The binder covers a mixed surface on its target, a bacterial PadR-family transcription regulator domain. One part is largely helical and offers nonpolar side chains to pack against. The other is a stretch of strand and loop rich in arginine and lysine.

Target: MKLTKLDYDNAVDRDLYSGLIRLHILHHAVEEPIFGLGMAEELARHGYRISPGTLYPLLHGLEKKGYLKSKQVREGKSLRKVYRATPRGRKALIAAKGKVRELIGELMEGKERW

Starting binder, a 73-residue minibinder: QHSRSYYSLAEYAGERAEYLELEAFQQSGERRRQIAELAEYYRRSSAESFAEFERLARTDPAYRRVYEAIQAQ

Co-folded model of the target and the binder:
Amino acid sequence: MKLTKLDYDNAVDRDLYSGLIRLHILHHAVEEPIFGLGMAEELARHGYRISPGTLYPLLHGLEKKGYLKSKQVREGKSLRKVYRATPRGRKALIAAKGKVRELIGELMEGKERW
Amino acid sequence: QHSRSYYSLAEYAGERAEYLELEAFQQSGERRRQIAELAEYYRRSSAESFAEFERLARTDPAYRRVYEAIQAQ
Repeated sequence: MKLTKLDYDNAVDRDLYSGLIRLHILHHAVEEPIFGLGMAEELARHGYRISPGTLYPLLHGLEKKGYLKSKQVREGKSLRKVYRATPRGRKALIAAKGKVRELIGELMEGKERW
Repeated sequence: QHSRSYYSLAEYAGERAEYLELEAFQQSGERRRQIAELAEYYRRSSAESFAEFERLARTDPAYRRVYEAIQAQ
């Protein structure tokens, strides 16, 4: 099955995916410290194409709200900014996963009933 | 201030490189190649600045203090 790409920057229904993108970002940052290109690569594996002009404001916003924290680390010969989830971010992700589970249940039940 | 300047240059160049690497990831063909070359320039500049910072920190107490402060973060 081919993976259908969504160009998040220009998506007609972008607002429907904005929360999913943020949850993807938070989920990966909980699992490991991750840099911007690594995040974009993970989103691409899930079918999202996202530019730096869109991705970095999203990362900054999550950091400003206290869900992420950034730090400069040495990667090979140079410095990279990496993001990790804060304790507040981990707690928020747990609560959000509960809501996602509820939504999936409703979407699948409705689909089956029709 | 001066004792942190090479580290600050390394930070700046690294962030420029990362932005360009992501831009290149979103492009293809000649455009991708051109952006990737510029990203590599900044990546190299970041590495050179950081290496100079480390070199000075081995022998200069002011640079060493900054180096140690950064590692304690």

All structures and binding outcomes here are computed predictions, not measurements. Each variant makes one substitution in the reference, the best design so far.

## Variant 1: position 18

Q: Is Glu18 to Asp predicted to help or hurt binding?

A: It helps greatly. In the binder's first helix, Glu18 forms a salt bridge with target Arg80 and a hydrogen bond to the Gly36 backbone. Asp keeps the bridge but hydrogen-bonds to target Tyr56 and the Lys81 backbone instead. The shorter acid probably fits this site better. This variant becomes the reference.

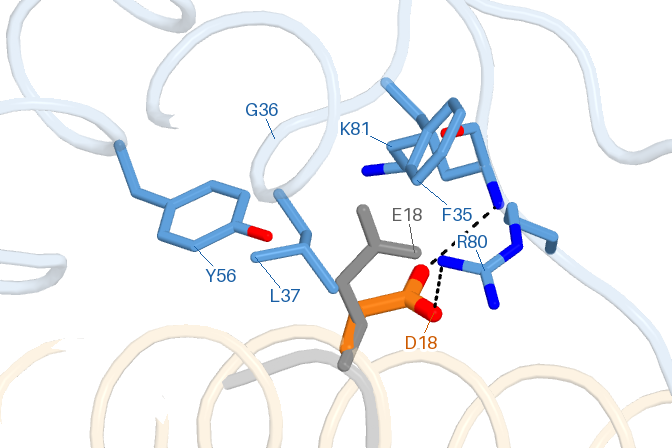
Glu18 to Asp near target Gly36, Tyr56, Arg80 and Lys81, with the old side chain gray, the new one orange and target residues blue. In every panel, a dashed line is a polar contact in that particular model; a bond that most other predictions lack is treated as absent in the text.

## Variant 2: position 22

Q: What happens to predicted binding with Leu22 to His?

A: It stays about level. Leu22, in the first helix, lies against target Ala40, Ser51, Pro52, Leu55 and Tyr56. His loses Tyr56 but hydrogen-bonds to the backbone of target Ile50, perhaps an even trade. The reference keeps Leu.

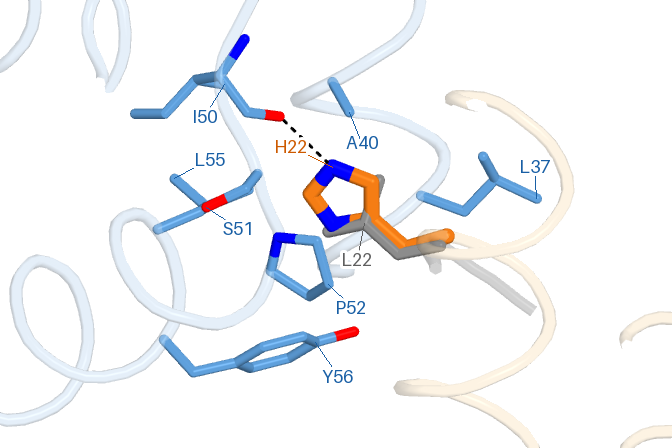
Leu22 to His among target Ala40, Ile50, Pro52, Leu55 and Tyr56.

## Variant 3: position 19

Q: Does Tyr19 to Ser give a stronger or weaker predicted binder?

A: A weaker one. This first-helix ring rests on target Pro52 and Tyr56, which Ser hardly reaches. The lost packing likely explains the drop, and Tyr stays.

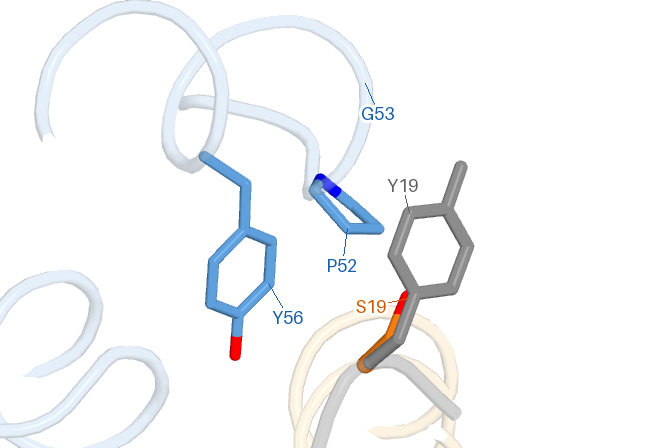
Tyr19 to Ser beside target Pro52 and Tyr56.

## Variant 4: position 46

Q: Does Ser46 to Asn help or hurt modelled binding?

A: It helps. Ser46, in the second helix, hydrogen-bonds to the backbone of target Leu79. Asn preserves that bond and also packs against Ser78 and Leu79. The closer fit seems to outweigh losses elsewhere, including binder Asp18's bond to target Lys81. Asn46 joins Asp18 in the reference.

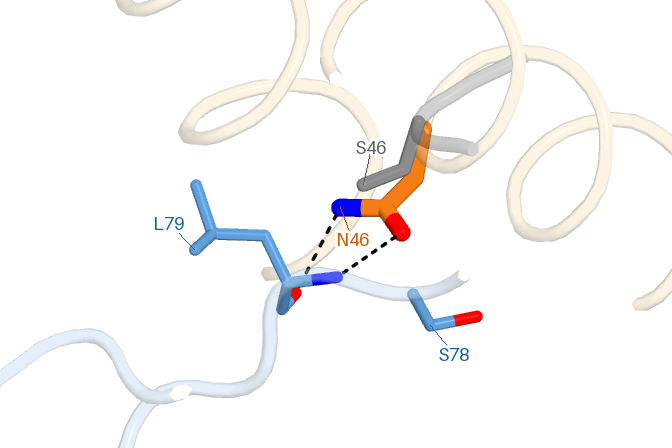
Ser46 to Asn beside target Ser78 and Leu79.

## Variant 5: position 54

Q: How is binding expected to respond to Glu54 to Asn?

A: It hardly moves. The second-helix salt bridge to target Arg74 gives way to a glancing contact, so this charge pair appears dispensable. The reference keeps Glu.

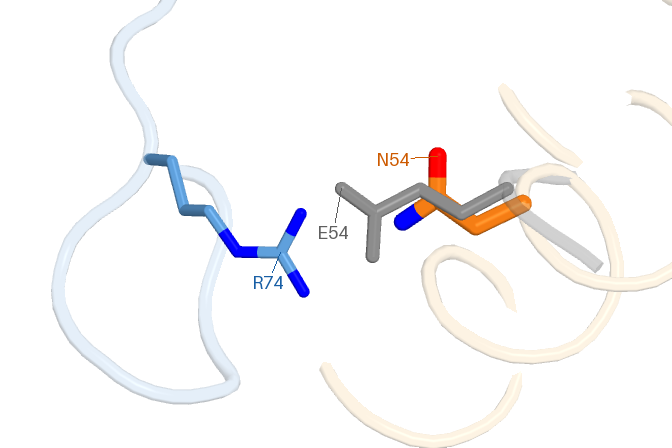
Glu54 to Asn near target Arg74.

## Variant 6: position 23

Q: Is the Glu23 to Tyr variant predicted to bind more strongly or more weakly?

A: More weakly. Either side chain only grazes target Pro52 from the first helix, so direct contacts explain little. Neighboring binder Leu22 does lose its packing on target Leu55, which may contribute. Glu stays.

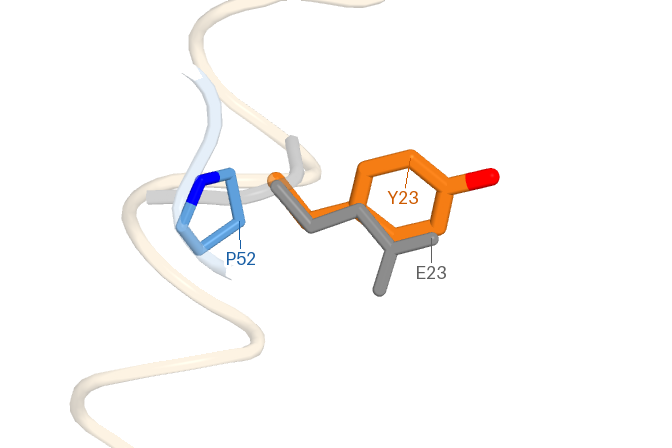
Glu23 to Tyr near target Pro52.

## Variant 7: position 10

Q: Should Ala10 to Lys help or hurt computed binding?

A: It hurts badly. Ala10, in the first helix, just brushes target Leu79. With Lys, the complex cannot be placed reliably, so its contacts are unknown. There may be too little room for a long side chain. Ala stays.

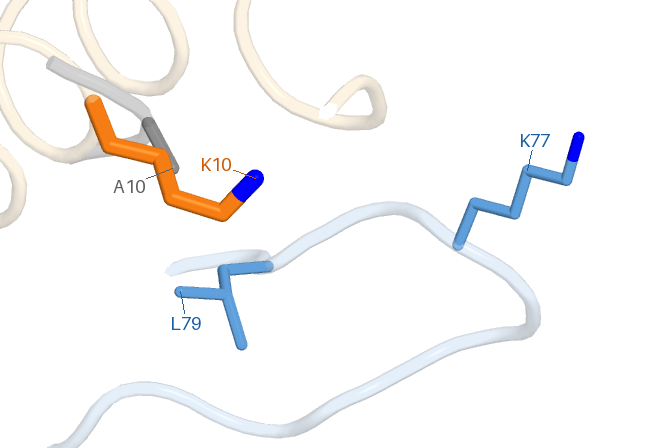
Ala10 to Lys near target Lys77 and Leu79.

## Variant 8: position 50

Q: What does Phe50 to Arg do to predicted binding?

A: Binding falls sharply. Phe50, in the second helix, packs against target Arg74 and Leu79. Arg still touches Leu79 and gains packing and a backbone hydrogen bond at Lys77, but it brings positive charge close to Arg74. Repulsion plausibly outweighs those gains, and binder Tyr19 also loses target Tyr56. The reference is unchanged.

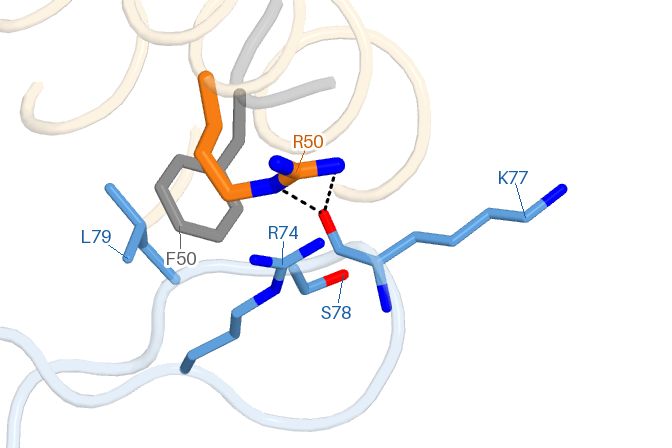
Phe50 to Arg among target Arg74, Lys77 and Leu79.

## Variant 9: position 46

Q: Does Asn46 to Lys make the modelled binder stronger or weaker?

A: Much weaker. Asn fits against target Ser78 and Leu79, whereas Lys yields no dependable binding arrangement. A long, positive side chain probably suits neither this close backbone contact nor the basic surroundings. Asn stays.

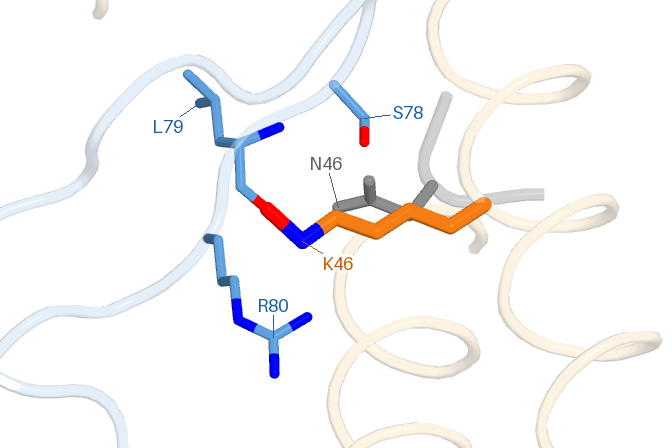
Asn46 to Lys near target Ser78, Leu79 and Arg80.

## Variant 10: position 50

Q: Is Phe50 to Ile expected to help or hurt binding?

A: It helps. Ile packs against target Arg74 and Leu79 just as Phe does, so the contacts alone do not explain the gain. A compact nonpolar group may sit more comfortably against Leu79 and the hydrocarbon stem of Arg74. The reference now carries Asp18, Asn46 and Ile50.

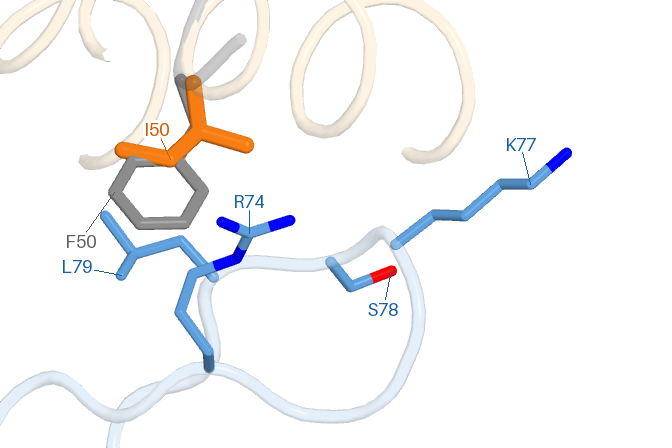
Phe50 to Ile beside target Arg74 and Leu79.

## Variant 11: position 43

Q: Where does predicted binding go with Arg43 to Asn?

A: It decreases. Arg43, in the second helix, lies near target Arg80, which Asn scarcely touches. Removing a like-charge pairing would ordinarily be favorable, so the contacts leave this result unexplained. Arg stays.

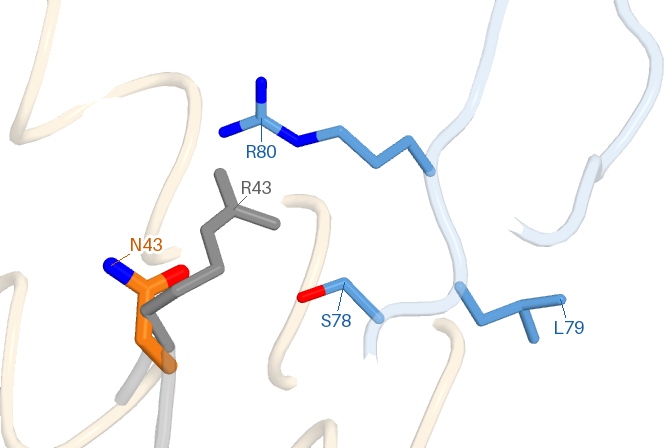
Arg43 to Asn near target Ser78, Leu79 and Arg80.

## Variant 12: position 18

Q: Is the Asp18 to Tyr variant a stronger or weaker binder in the prediction?

A: A far weaker one. Tyr cannot replace Asp's salt bridge to target Arg80, and no trustworthy pose emerges. Together with Asp's advantage over Glu, this suggests a site suited to a small acid. Asp stays.

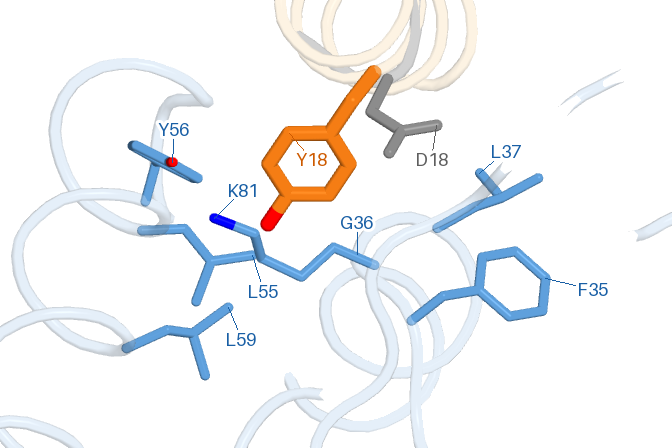
Asp18 to Tyr near target Gly36, Leu37, Tyr56 and Lys81.

## Variant 13: position 43

Q: Does Arg43 to Ile help or hurt predicted binding?

A: It hurts. Ile removes the positive charge near target Arg80 but makes no lasting target contact. Elsewhere, binder Glu23 loses target Pro52, and binder Gln26 loses a hydrogen bond to target Arg49. Since Asn also does worse, Arg may support the interface indirectly, and it stays.

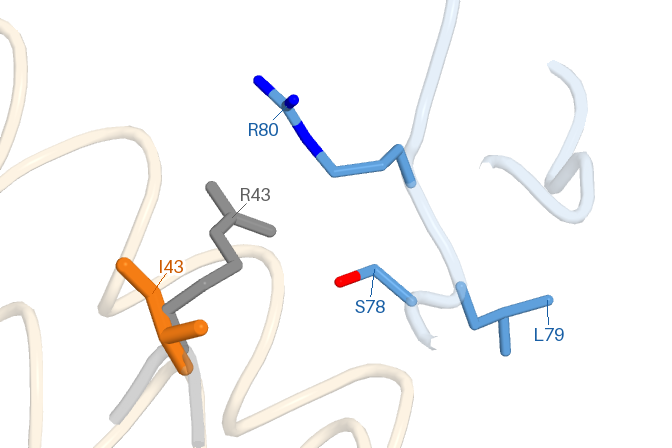
Arg43 to Ile near target Ser78, Leu79 and Arg80.

## Variant 14: position 25

Q: What becomes of modelled binding with Phe25 to Ser?

A: It stays about the same. Phe25, in the first helix, covers target Leu37 and Glu41, while Ser only skims Leu37. Binder Leu22 picks up Leu37 as it leaves Leu55, which may partly compensate. The reference keeps Phe.

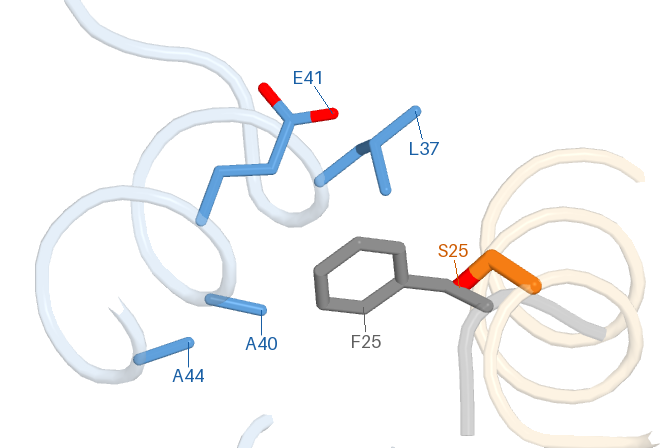
Phe25 to Ser beside target Leu37 and Glu41.

## Variant 15: position 7

Q: Does Tyr7 to Asn give a stronger or weaker computed binder?

A: A much weaker one. Tyr7, early in the first helix, packs against target Leu79, but Asn holds no consistent contact. Binder Glu11, Asn46 and Ile50 also lose packing on target Gln72, Leu79 and Arg74, respectively. The ring seems to steady this whole end of the interface, and Tyr stays.

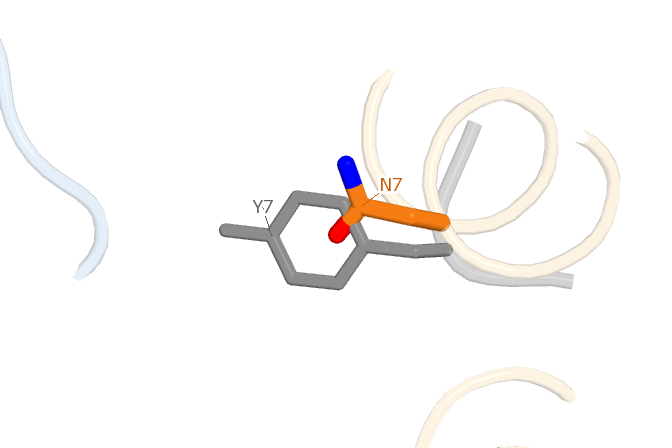
Tyr7 to Asn, with the old binder laid onto the new pose and no target residue close enough to draw.

## Variant 16: position 10

Q: Is Ala10 to Ile predicted to help or hurt binding?

A: It hurts greatly. Both residues make only marginal contact with target Leu79, so the contacts reveal no cause. With Lys also faring badly, limited space is a reasonable inference. Ala stays.

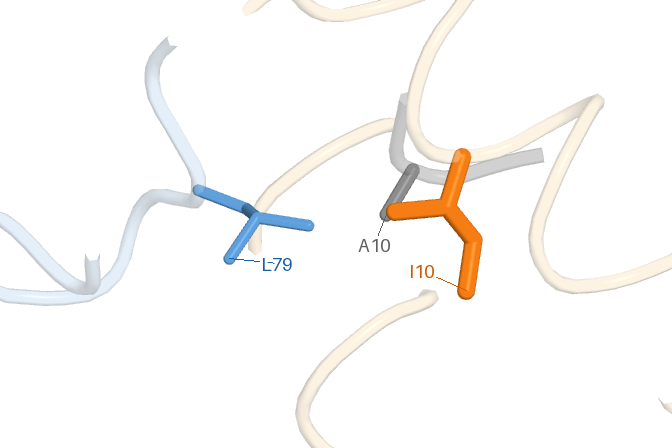
Ala10 to Ile near target Leu79.

## What the target favors

The best design combines Glu18 to Asp, Ser46 to Asn and Phe50 to Ile. It is predicted to bind far better than the start, with a confidently modelled interface.

Final binder: QHSRSYYSLAEYAGERADYLELEAFQQSGERRRQIAELAEYYRRSNAESIAEFERLARTDPAYRRVYEAIQAQ

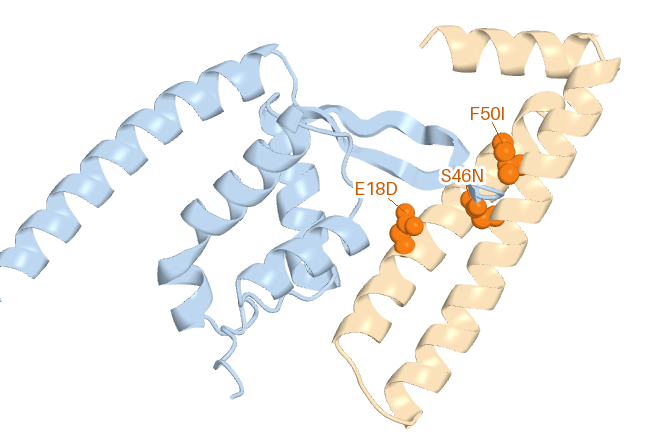
The final complex, with the target pale blue, the binder pale orange and side chains that differ from the start shown as orange spheres.

The predictions favor a close fit around target Leu79: Tyr at binder position 7, a small residue at 10, Asn at 46 for packing and a backbone hydrogen bond, and a compact nonpolar side chain at 50. They also favor a short acid at 18 facing target Arg80, and a ring at 19 against target Pro52 and Tyr56. Binder Arg43 and Glu23 do better than their tested replacements, for unclear reasons.

Binder positions 22, 25 and 54 each tolerate the one alternative tried. The salt bridges from binder Glu15 and Glu21 to target Lys81 and Arg80 persist in the final design, but their importance is untested.

The predictions argue against bulk at binder positions 10 and 18, trading the rings at 7 and 19 for small polar groups, and adding positive charge at 46 or 50, beside the target's basic strand and loop.